# Nanobody variants against a Veillonella DUF2262 domain-containing protein

Target sequence: AFNTIDNFKAFEQRISAYISETLLDLANDWLDNDDQDPITADVFAKRITMGELAFRNDGTIEVYYDDDDIFWGHCIIAHIDADGNPVDADIAG

Starting nanobody (the binder), numbered sequentially along the chain: EVQLVESGGGLVQAGGSLRLSCAASGFDFEFSKPTWYRQAPGKEREWVAAIFSKGTANYADSVKGRFTISRDNSKNTVYLQMNSLKPEDTAVYYCNVKYPGPGYRLNDYWGQGTQVTVSS

Structure prediction before any mutation:
């Protein structure tokens, strides 16, 4: 778990940065020809919003993010290892 | 099988209105981004409007304030309300849906188109 609000904010920032780096190309692949500029990593990270956390018995965490409709209503799932590091990100609908 | 069927086109005087419909079947419509395109004779296909699953809509500058896109997920249908029509809106209007398949690769689906003709 988290010791302070500052530790949680740092954790959240690490996860959102990981998600944006991992899924940015997919997000831009889904951006069709609607006269919009490509999404930057900074914009992507700011648009997604952390939702539920599922703490597993083995110390790993699944973190769910709202996609701000970047993936058309699919949710974003980040997988956090027992040391608190994000190791995978994916979408599900 | 995925199907998109447009309707509602026709001949209308400048300043008039038309409402286009696109009925969709064969996929999970709520997890899609329906889009209207149009193509006038001798011109490239032009993006017109798109609506996201949560209802946010984007429009081409040429139609902002005159056209409204909407969706009804219970009927698997997307609409385009076209007001204050101008002769330059004359085109075949196409419904397009992109829908993620395996590996999150987008499948691209198009309707047959519906003709809109705006007379001066």
């Amino acid at each position: 778990a988290f010791n302070t609000i500052d530790n949680f904010k740092a954790f959240e920032q690490r996860i959102s940065a990981y998600i944006s780096e991992t899924l940015l190309d997919l997000a831009n692949d889904w951006l069709d020809n609607d006269d919009q500029d490509p999404i930057t990593a900074d914009v992507f990270a700011k648009r997604i919003t952390m939702g539920e956390l599922a703490f597993r018995n083995d110390g790993t965490i699944e973190v769910y993010y709202d996609d701000d409709d970047i993936f058309w209503g699919h949710c974003i799932i980040a997988h956090i290892d027992a040391d608190g590091n994000p190791v995978d990100a994916d979408i599900a609908g | 099988e995925v199907q998109l069927v447009e309707s509602g086109g026709g001949l209308v005087q400048a300043g008039g209105s038309l409402r286009l419909s696109c009925a969709a079947s064969g996929f999970d419509f709520e997890f899609s981004k329906p889009t209207w395109y149009r193509q006038a004779p001798g011109k490239e296909r032009e993006w017109v409007a798109a609506i996201f699953s949560k209802g946010t809509a984007n429009y081409a500058d040429s139609v902002k304030g005159r056209f409204t896109i909407s969706r009804d997920n219970s009927k698997n249908t997307v609409y385009l309300q076209m007001n204050s029509l101008k002769p330059e809106d004359t085109a075949v209007y196409y419904c397009n849906v992109k829908y993620p398949g395996p590996g999150y690769r987008l499948n691209d689906y198009w309707g047959q188109g519906t003709q809109v003709t705006v007379s001066s």

All structures and binding effects here are computed rather than measured, and may be mistaken.

## Lys33Val

Relative to the starting design, Lys33Val is predicted to weaken the interaction. The binder's Lys33, in CDR1, lies against the target's Trp72, and with valine the complex cannot be modelled reliably. Valine is shorter and uncharged, and either loss could matter on this acidic target.

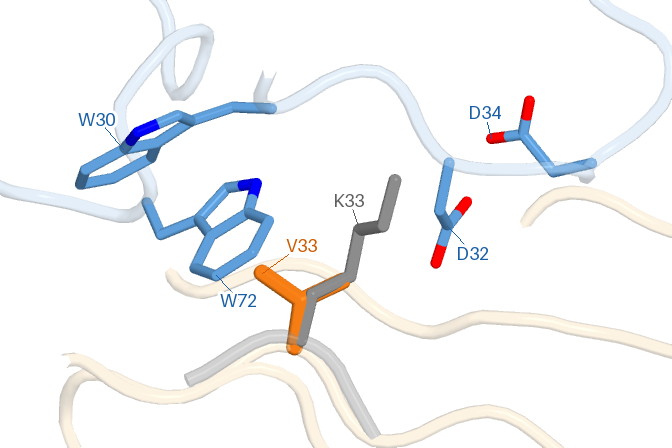
Lys33Val laid onto the earlier pose, with lysine gray, valine orange and the target's Trp30, Asp32, Asp34 and Trp72 blue. Here and below, any dashes link polar atoms that lie close in one sampled model; the description keeps to bonds found in a majority of the models.

## Lys98Met

Computed against the working design, still the starting sequence, Lys98Met is negative for binding. Lys98 in CDR3 touches the target's Asp32 and Trp72, while the variant has no dependable placement. Methionine keeps a long, flexible chain, which suggests that the charged tip is what is missed.

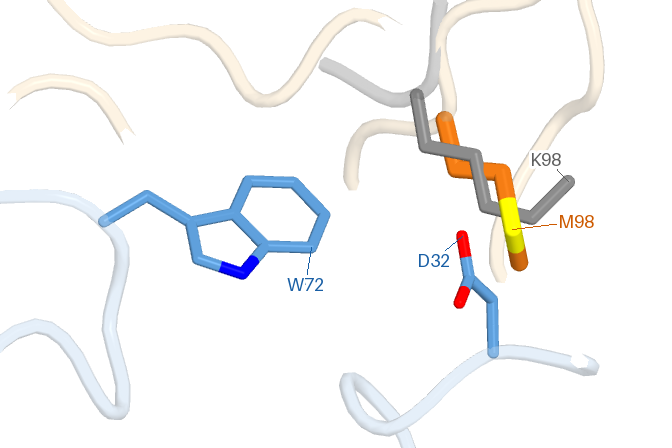
Lys98Met laid onto the earlier pose, with target Asp32 and Trp72.

## Thr35His

If Thr35His is engineered into the binder, the target is expected to find it an essentially unchanged partner. Thr35 in CDR1 makes no consistent contact. Histidine hydrogen-bonds to the target's Asp32, and the binder's Tyr37 gains a bond to target Asn33. These may merely replace bonds to water, and the swap is not kept.

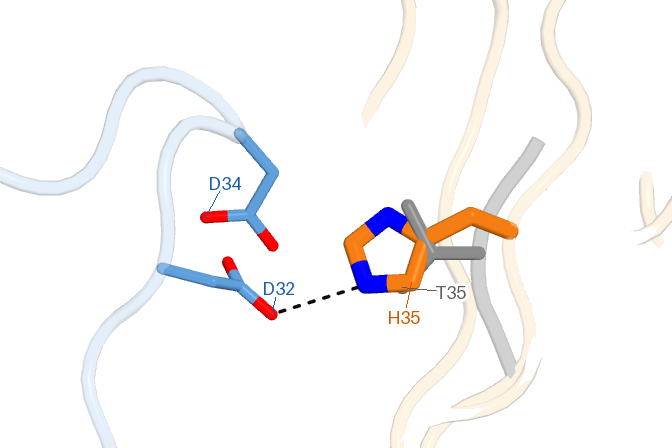
Thr35His with target Asp32 and Asp34.

## Phe31Trp

In terms of predicted binding, Phe31Trp is a step backward from the working design. Phe31 in CDR1 rests on the target's Gly73, His74 and Gly93. With tryptophan the binding mode becomes uncertain, perhaps because the double ring is too bulky to sit so near the target's backbone.

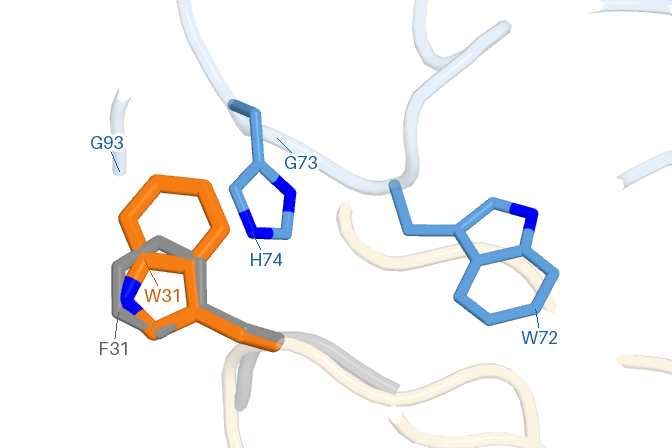
Phe31Trp laid onto the earlier pose, with target Trp72, Gly73, His74 and Gly93.

## Phe52Pro

Relative to the working design, Phe52Pro weakens the modelled interaction. Phe52 in CDR2 leans on the target's Asp69 and Trp72, and the proline variant finds no convincing fit. Proline removes the aromatic surface and may also distort the start of the loop.

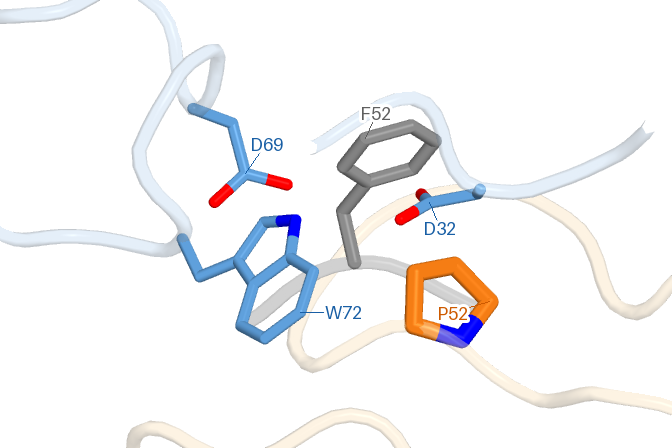
Phe52Pro with target Asp32, Asp69 and Trp72.

## Phe52His

The computed outcome for Phe52His is negative for binding. Histidine keeps a flat ring, yet the complex is again poorly defined. Its smaller, more polar ring probably cannot replace phenylalanine against the target's Asp69 and Trp72.

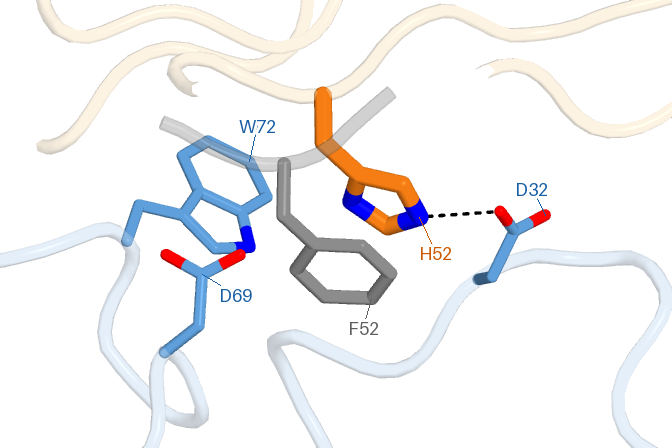
Phe52His with target Asp32, Asp69 and Trp72.

## Lys33Trp

With Lys33Trp, the binder is expected to be a looser partner for the target. Tryptophan could in principle stack on the target's Trp72, where lysine lies, but no trustworthy arrangement emerges. Both a small and a large neutral residue fall short, pointing to lysine's charge or slender shape.

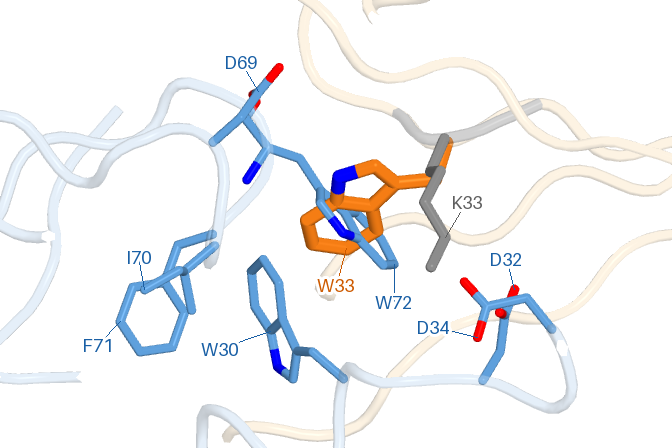
Lys33Trp laid onto the earlier pose, with nearby target residues including Asp32, Asp34, Asp69 and Trp72.

## Ser32Asp

For predicted binding, Ser32Asp is a step back from the working design. Ser32 in CDR1 only grazes the target's Trp72, yet aspartate leaves the docking unresolved. Negative charge may be unwelcome on this target, or the loop may need a small residue here.

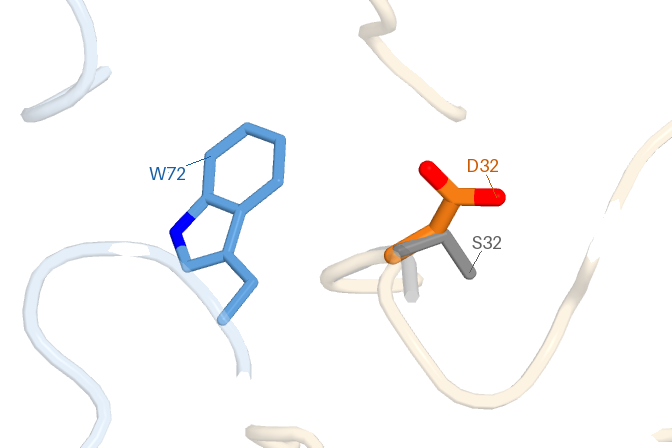
Ser32Asp laid onto the earlier pose, with target Trp72.

## Lys54Gly

Lys54Gly makes the predicted interaction weaker than the working design's. Lys54 in CDR2 forms a salt bridge with the target's Asp66 and holds Asp69 through side-chain contact and a backbone hydrogen bond. The glycine variant has no reliable placement, plausibly because it loses the charge pair and loosens the loop.

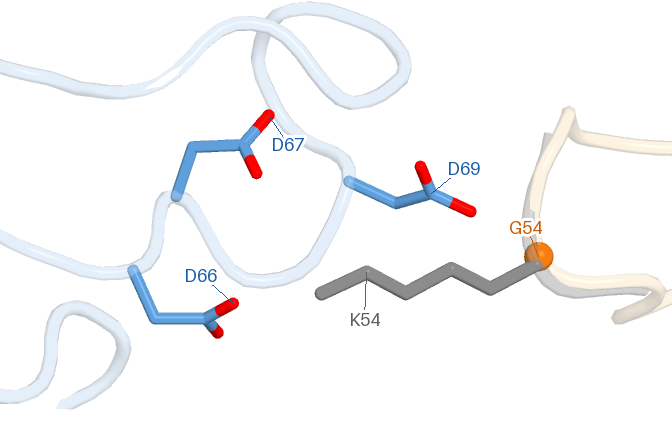
Lys54Gly with target Asp66, Asp67 and Asp69.

## Ser32Gln

Computed against the working design, Ser32Gln is unfavorable for binding. Serine's light touch on the target's Trp72 gives way to an ill-defined complex. Glutamine is neutral, so charge alone cannot explain this position's sensitivity.

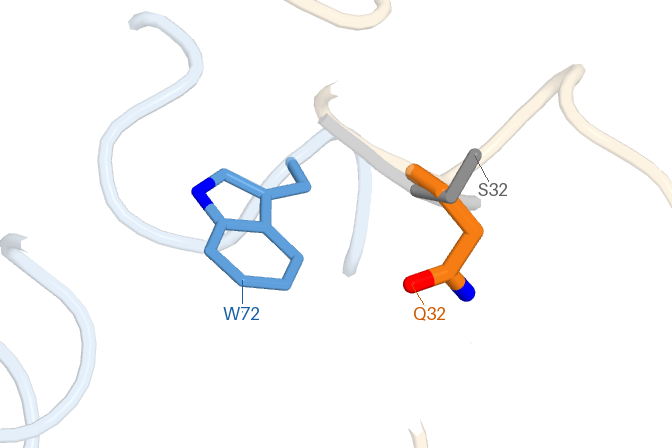
Ser32Gln laid onto the earlier pose, with target Trp72.

## Ser32Asn

If the binder carries Ser32Asn, the target is predicted to hold it more loosely. Asparagine is shorter than glutamine, but its binding mode is also unclear. Serine's marginal contact with target Trp72 does not explain these losses; its small size may help shape CDR1.

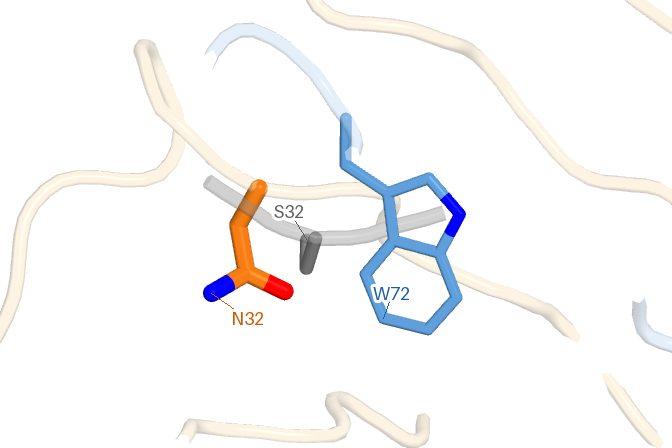
Ser32Asn with target Trp72.

## Lys33Phe

In modelled binding, Lys33Phe is a setback from the working design. A ring in place of the lysine beside target Trp72 again yields no credible complex. Valine, tryptophan and phenylalanine all lack a positive charge, which probably matters among the target's nearby aspartates.

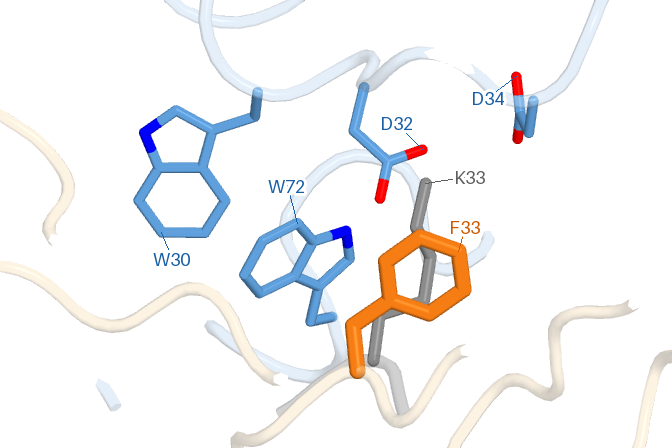
Lys33Phe laid onto the earlier pose, with target Trp30, Asp32, Asp34 and Trp72.

## Phe52Tyr

Relative to the working design, Phe52Tyr is predicted to strengthen the interaction. The ring stays against the target's Trp72, and tyrosine adds contact with Asp35 and hydrogen bonds to Asp35 and Gln36. The binder's Ser53 loses its bond to the backbone of target Trp72.

The hydroxyl appears to reach a polar loop without sacrificing the full-sized ring that proline and histidine lack. The swap enters the working design.

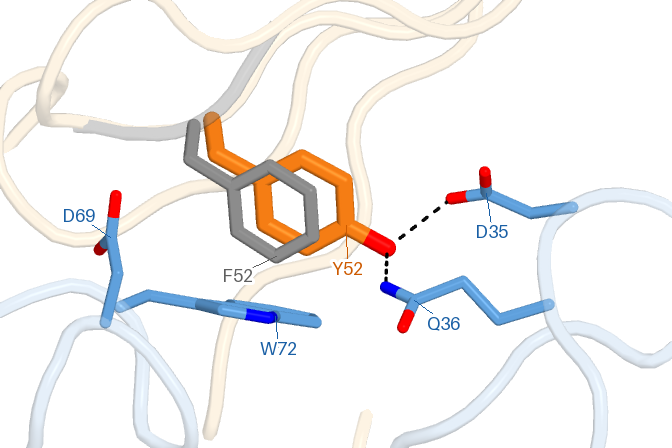
Phe52Tyr with target Asp35, Gln36, Asp69 and Trp72.

## Tyr104His

Computed against the working design, which now carries Tyr52, Tyr104His is positive for binding. In CDR3, both side chains nestle against the target's Leu26, Trp30 and Ile91, and both residues keep a backbone hydrogen bond with Trp30.

Tyrosine also bonds to the backbone of target Ile91, whereas histidine bonds to Asp90. The carboxylate may be a better partner, reached without giving up the hydrophobic contacts. His104 is carried forward.

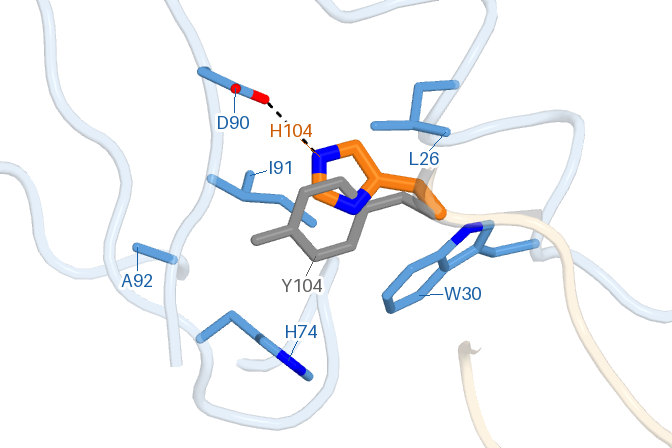
Tyr104His with target Leu26, Trp30, His74, Asp90, Ile91 and Ala92.

## Tyr99Ile

With Tyr99Ile added to the working design, the target is expected to find the binder a tighter partner. Tyr99 in CDR3 only brushes the target's Trp72, and isoleucine makes no lasting contact. The binder's His104 settles against target Asp90, while its Pro100 loses touch with Trp72.

These contacts do not clearly explain the gain, which may come from the shape of CDR3. Ile99 joins Tyr52 and His104 in the working design.

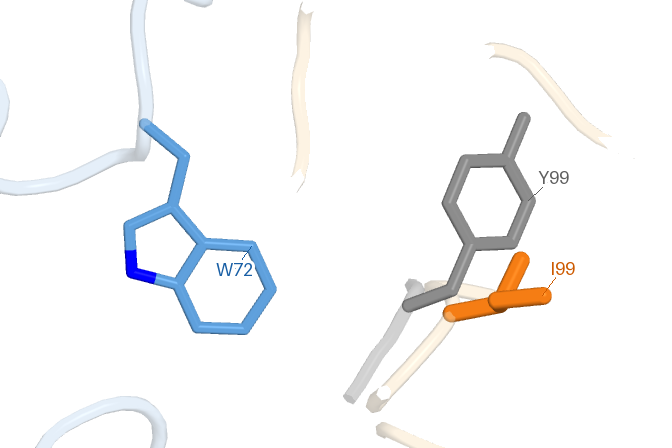
Tyr99Ile with target Trp72.

## Tyr52Arg

In terms of predicted binding, Tyr52Arg is a step backward from the working design. Arginine keeps tyrosine's contacts with the target's Asp69 and Trp72, forms a salt bridge with Asp34 and hydrogen-bonds to the Asp69 backbone. The binder's Lys54 also gains a salt bridge to target Asp67, and its Thr56 a hydrogen bond to Asp69.

However, the ring and its bonds to target Asp35 and Gln36 are gone. They seem to be worth more than the new charge pairs, and Tyr52 stays.

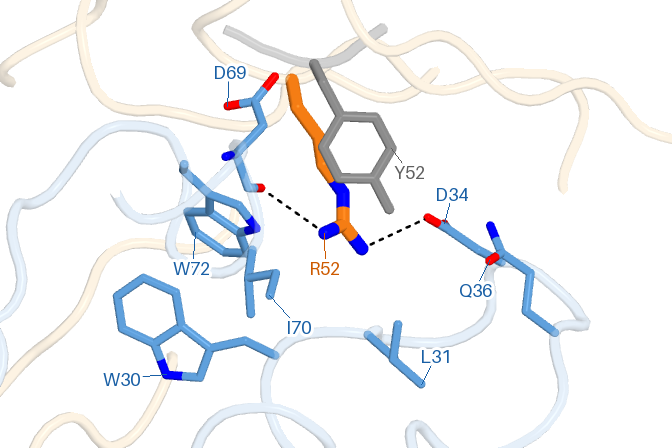
Tyr52Arg with nearby target residues including Asp34, Gln36, Asp69 and Trp72.

## Tyr52Lys

Relative to the working design, Tyr52Lys weakens the computed interaction. Lysine still touches the target's Asp69 and Trp72, and the binder's Ser53 regains its bond to the Trp72 backbone. But the bonds to target Asp35 and Gln36 vanish, and lysine lands near the target's Arg47, where like charges probably repel. The working design keeps tyrosine.

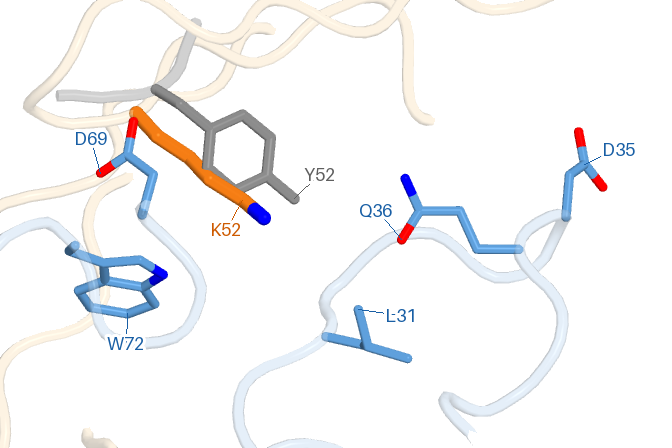
Tyr52Lys with target Leu31, Asp35, Gln36, Asp69 and Trp72.

## Phe31Leu

Computed against the working design, Phe31Leu is favorable for binding. In this background, Phe31 touches only the target's Gly73. Leucine restores contact with His74 and Gly93 as well, although the binder's His104 no longer presses against target Asp90.

Together with the loss from tryptophan, this suggests that a compact hydrophobic side chain fits best. Leu31 is kept.

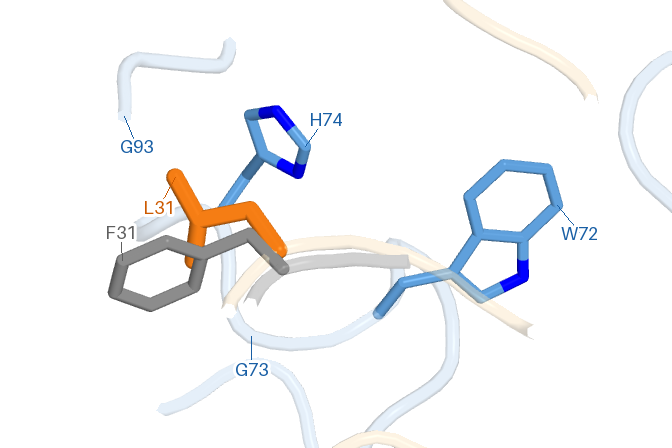
Phe31Leu with target Trp72, Gly73, His74 and Gly93.

## The resulting design

The best design overall is Phe31Leu/Phe52Tyr/Tyr99Ile/Tyr104His. It is predicted to bind far better than the start, with a confidently modelled interface.

Final sequence: EVQLVESGGGLVQAGGSLRLSCAASGFDFELSKPTWYRQAPGKEREWVAAIYSKGTANYADSVKGRFTISRDNSKNTVYLQMNSLKPEDTAVYYCNVKIPGPGHRLNDYWGQGTQVTVSS

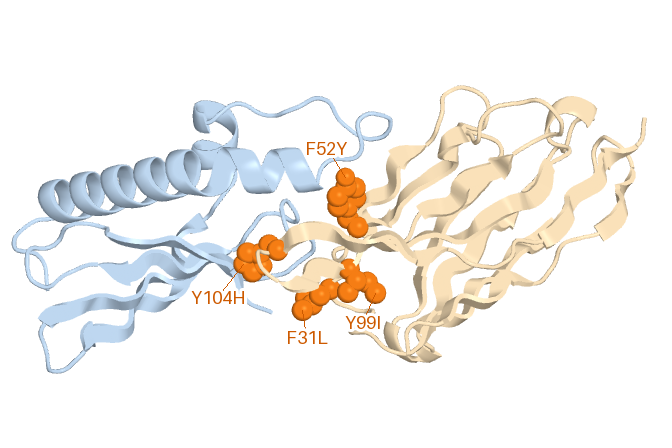
The whole final complex, target pale blue and binder pale orange, with side chains that differ from the start as orange spheres.

## What the target wants from a binder

The predictions favor a binder that surrounds the target's Trp72 and Trp30. Binder Lys33, Tyr52, Ser53, Lys98 and Leu106 gather around Trp72, while Pro100, His104 and Leu106 meet Trp30.

The target's acidic residues call for well-placed partners. In the final model, binder Lys33 forms a salt bridge with Asp35, and Lys54 with Asp66. Binder Ser53 and Lys54 hydrogen-bond to Asp69, Asn58 bonds to Asp35, and framework Trp47 lies against Asp34 and Asp35.

On the binder, the predictions favor lysine at 33, 54 and 98, and tyrosine at 52 to combine ring contact with hydrogen bonds to target Asp35 and Gln36. Position 104 suits histidine, which spans target Leu26 and Ile91 and bonds to Asp90. Position 31 prefers compact leucine, 32 small serine, and 99 isoleucine, probably for indirect reasons.

They disfavor the neutral replacements tried for those lysines, extra bulk at 31 or 32, and a smaller ring, proline or positive charge at 52. New polar contacts alone are no guide: histidine at 35 and arginine at 52 both add them without improving predicted binding.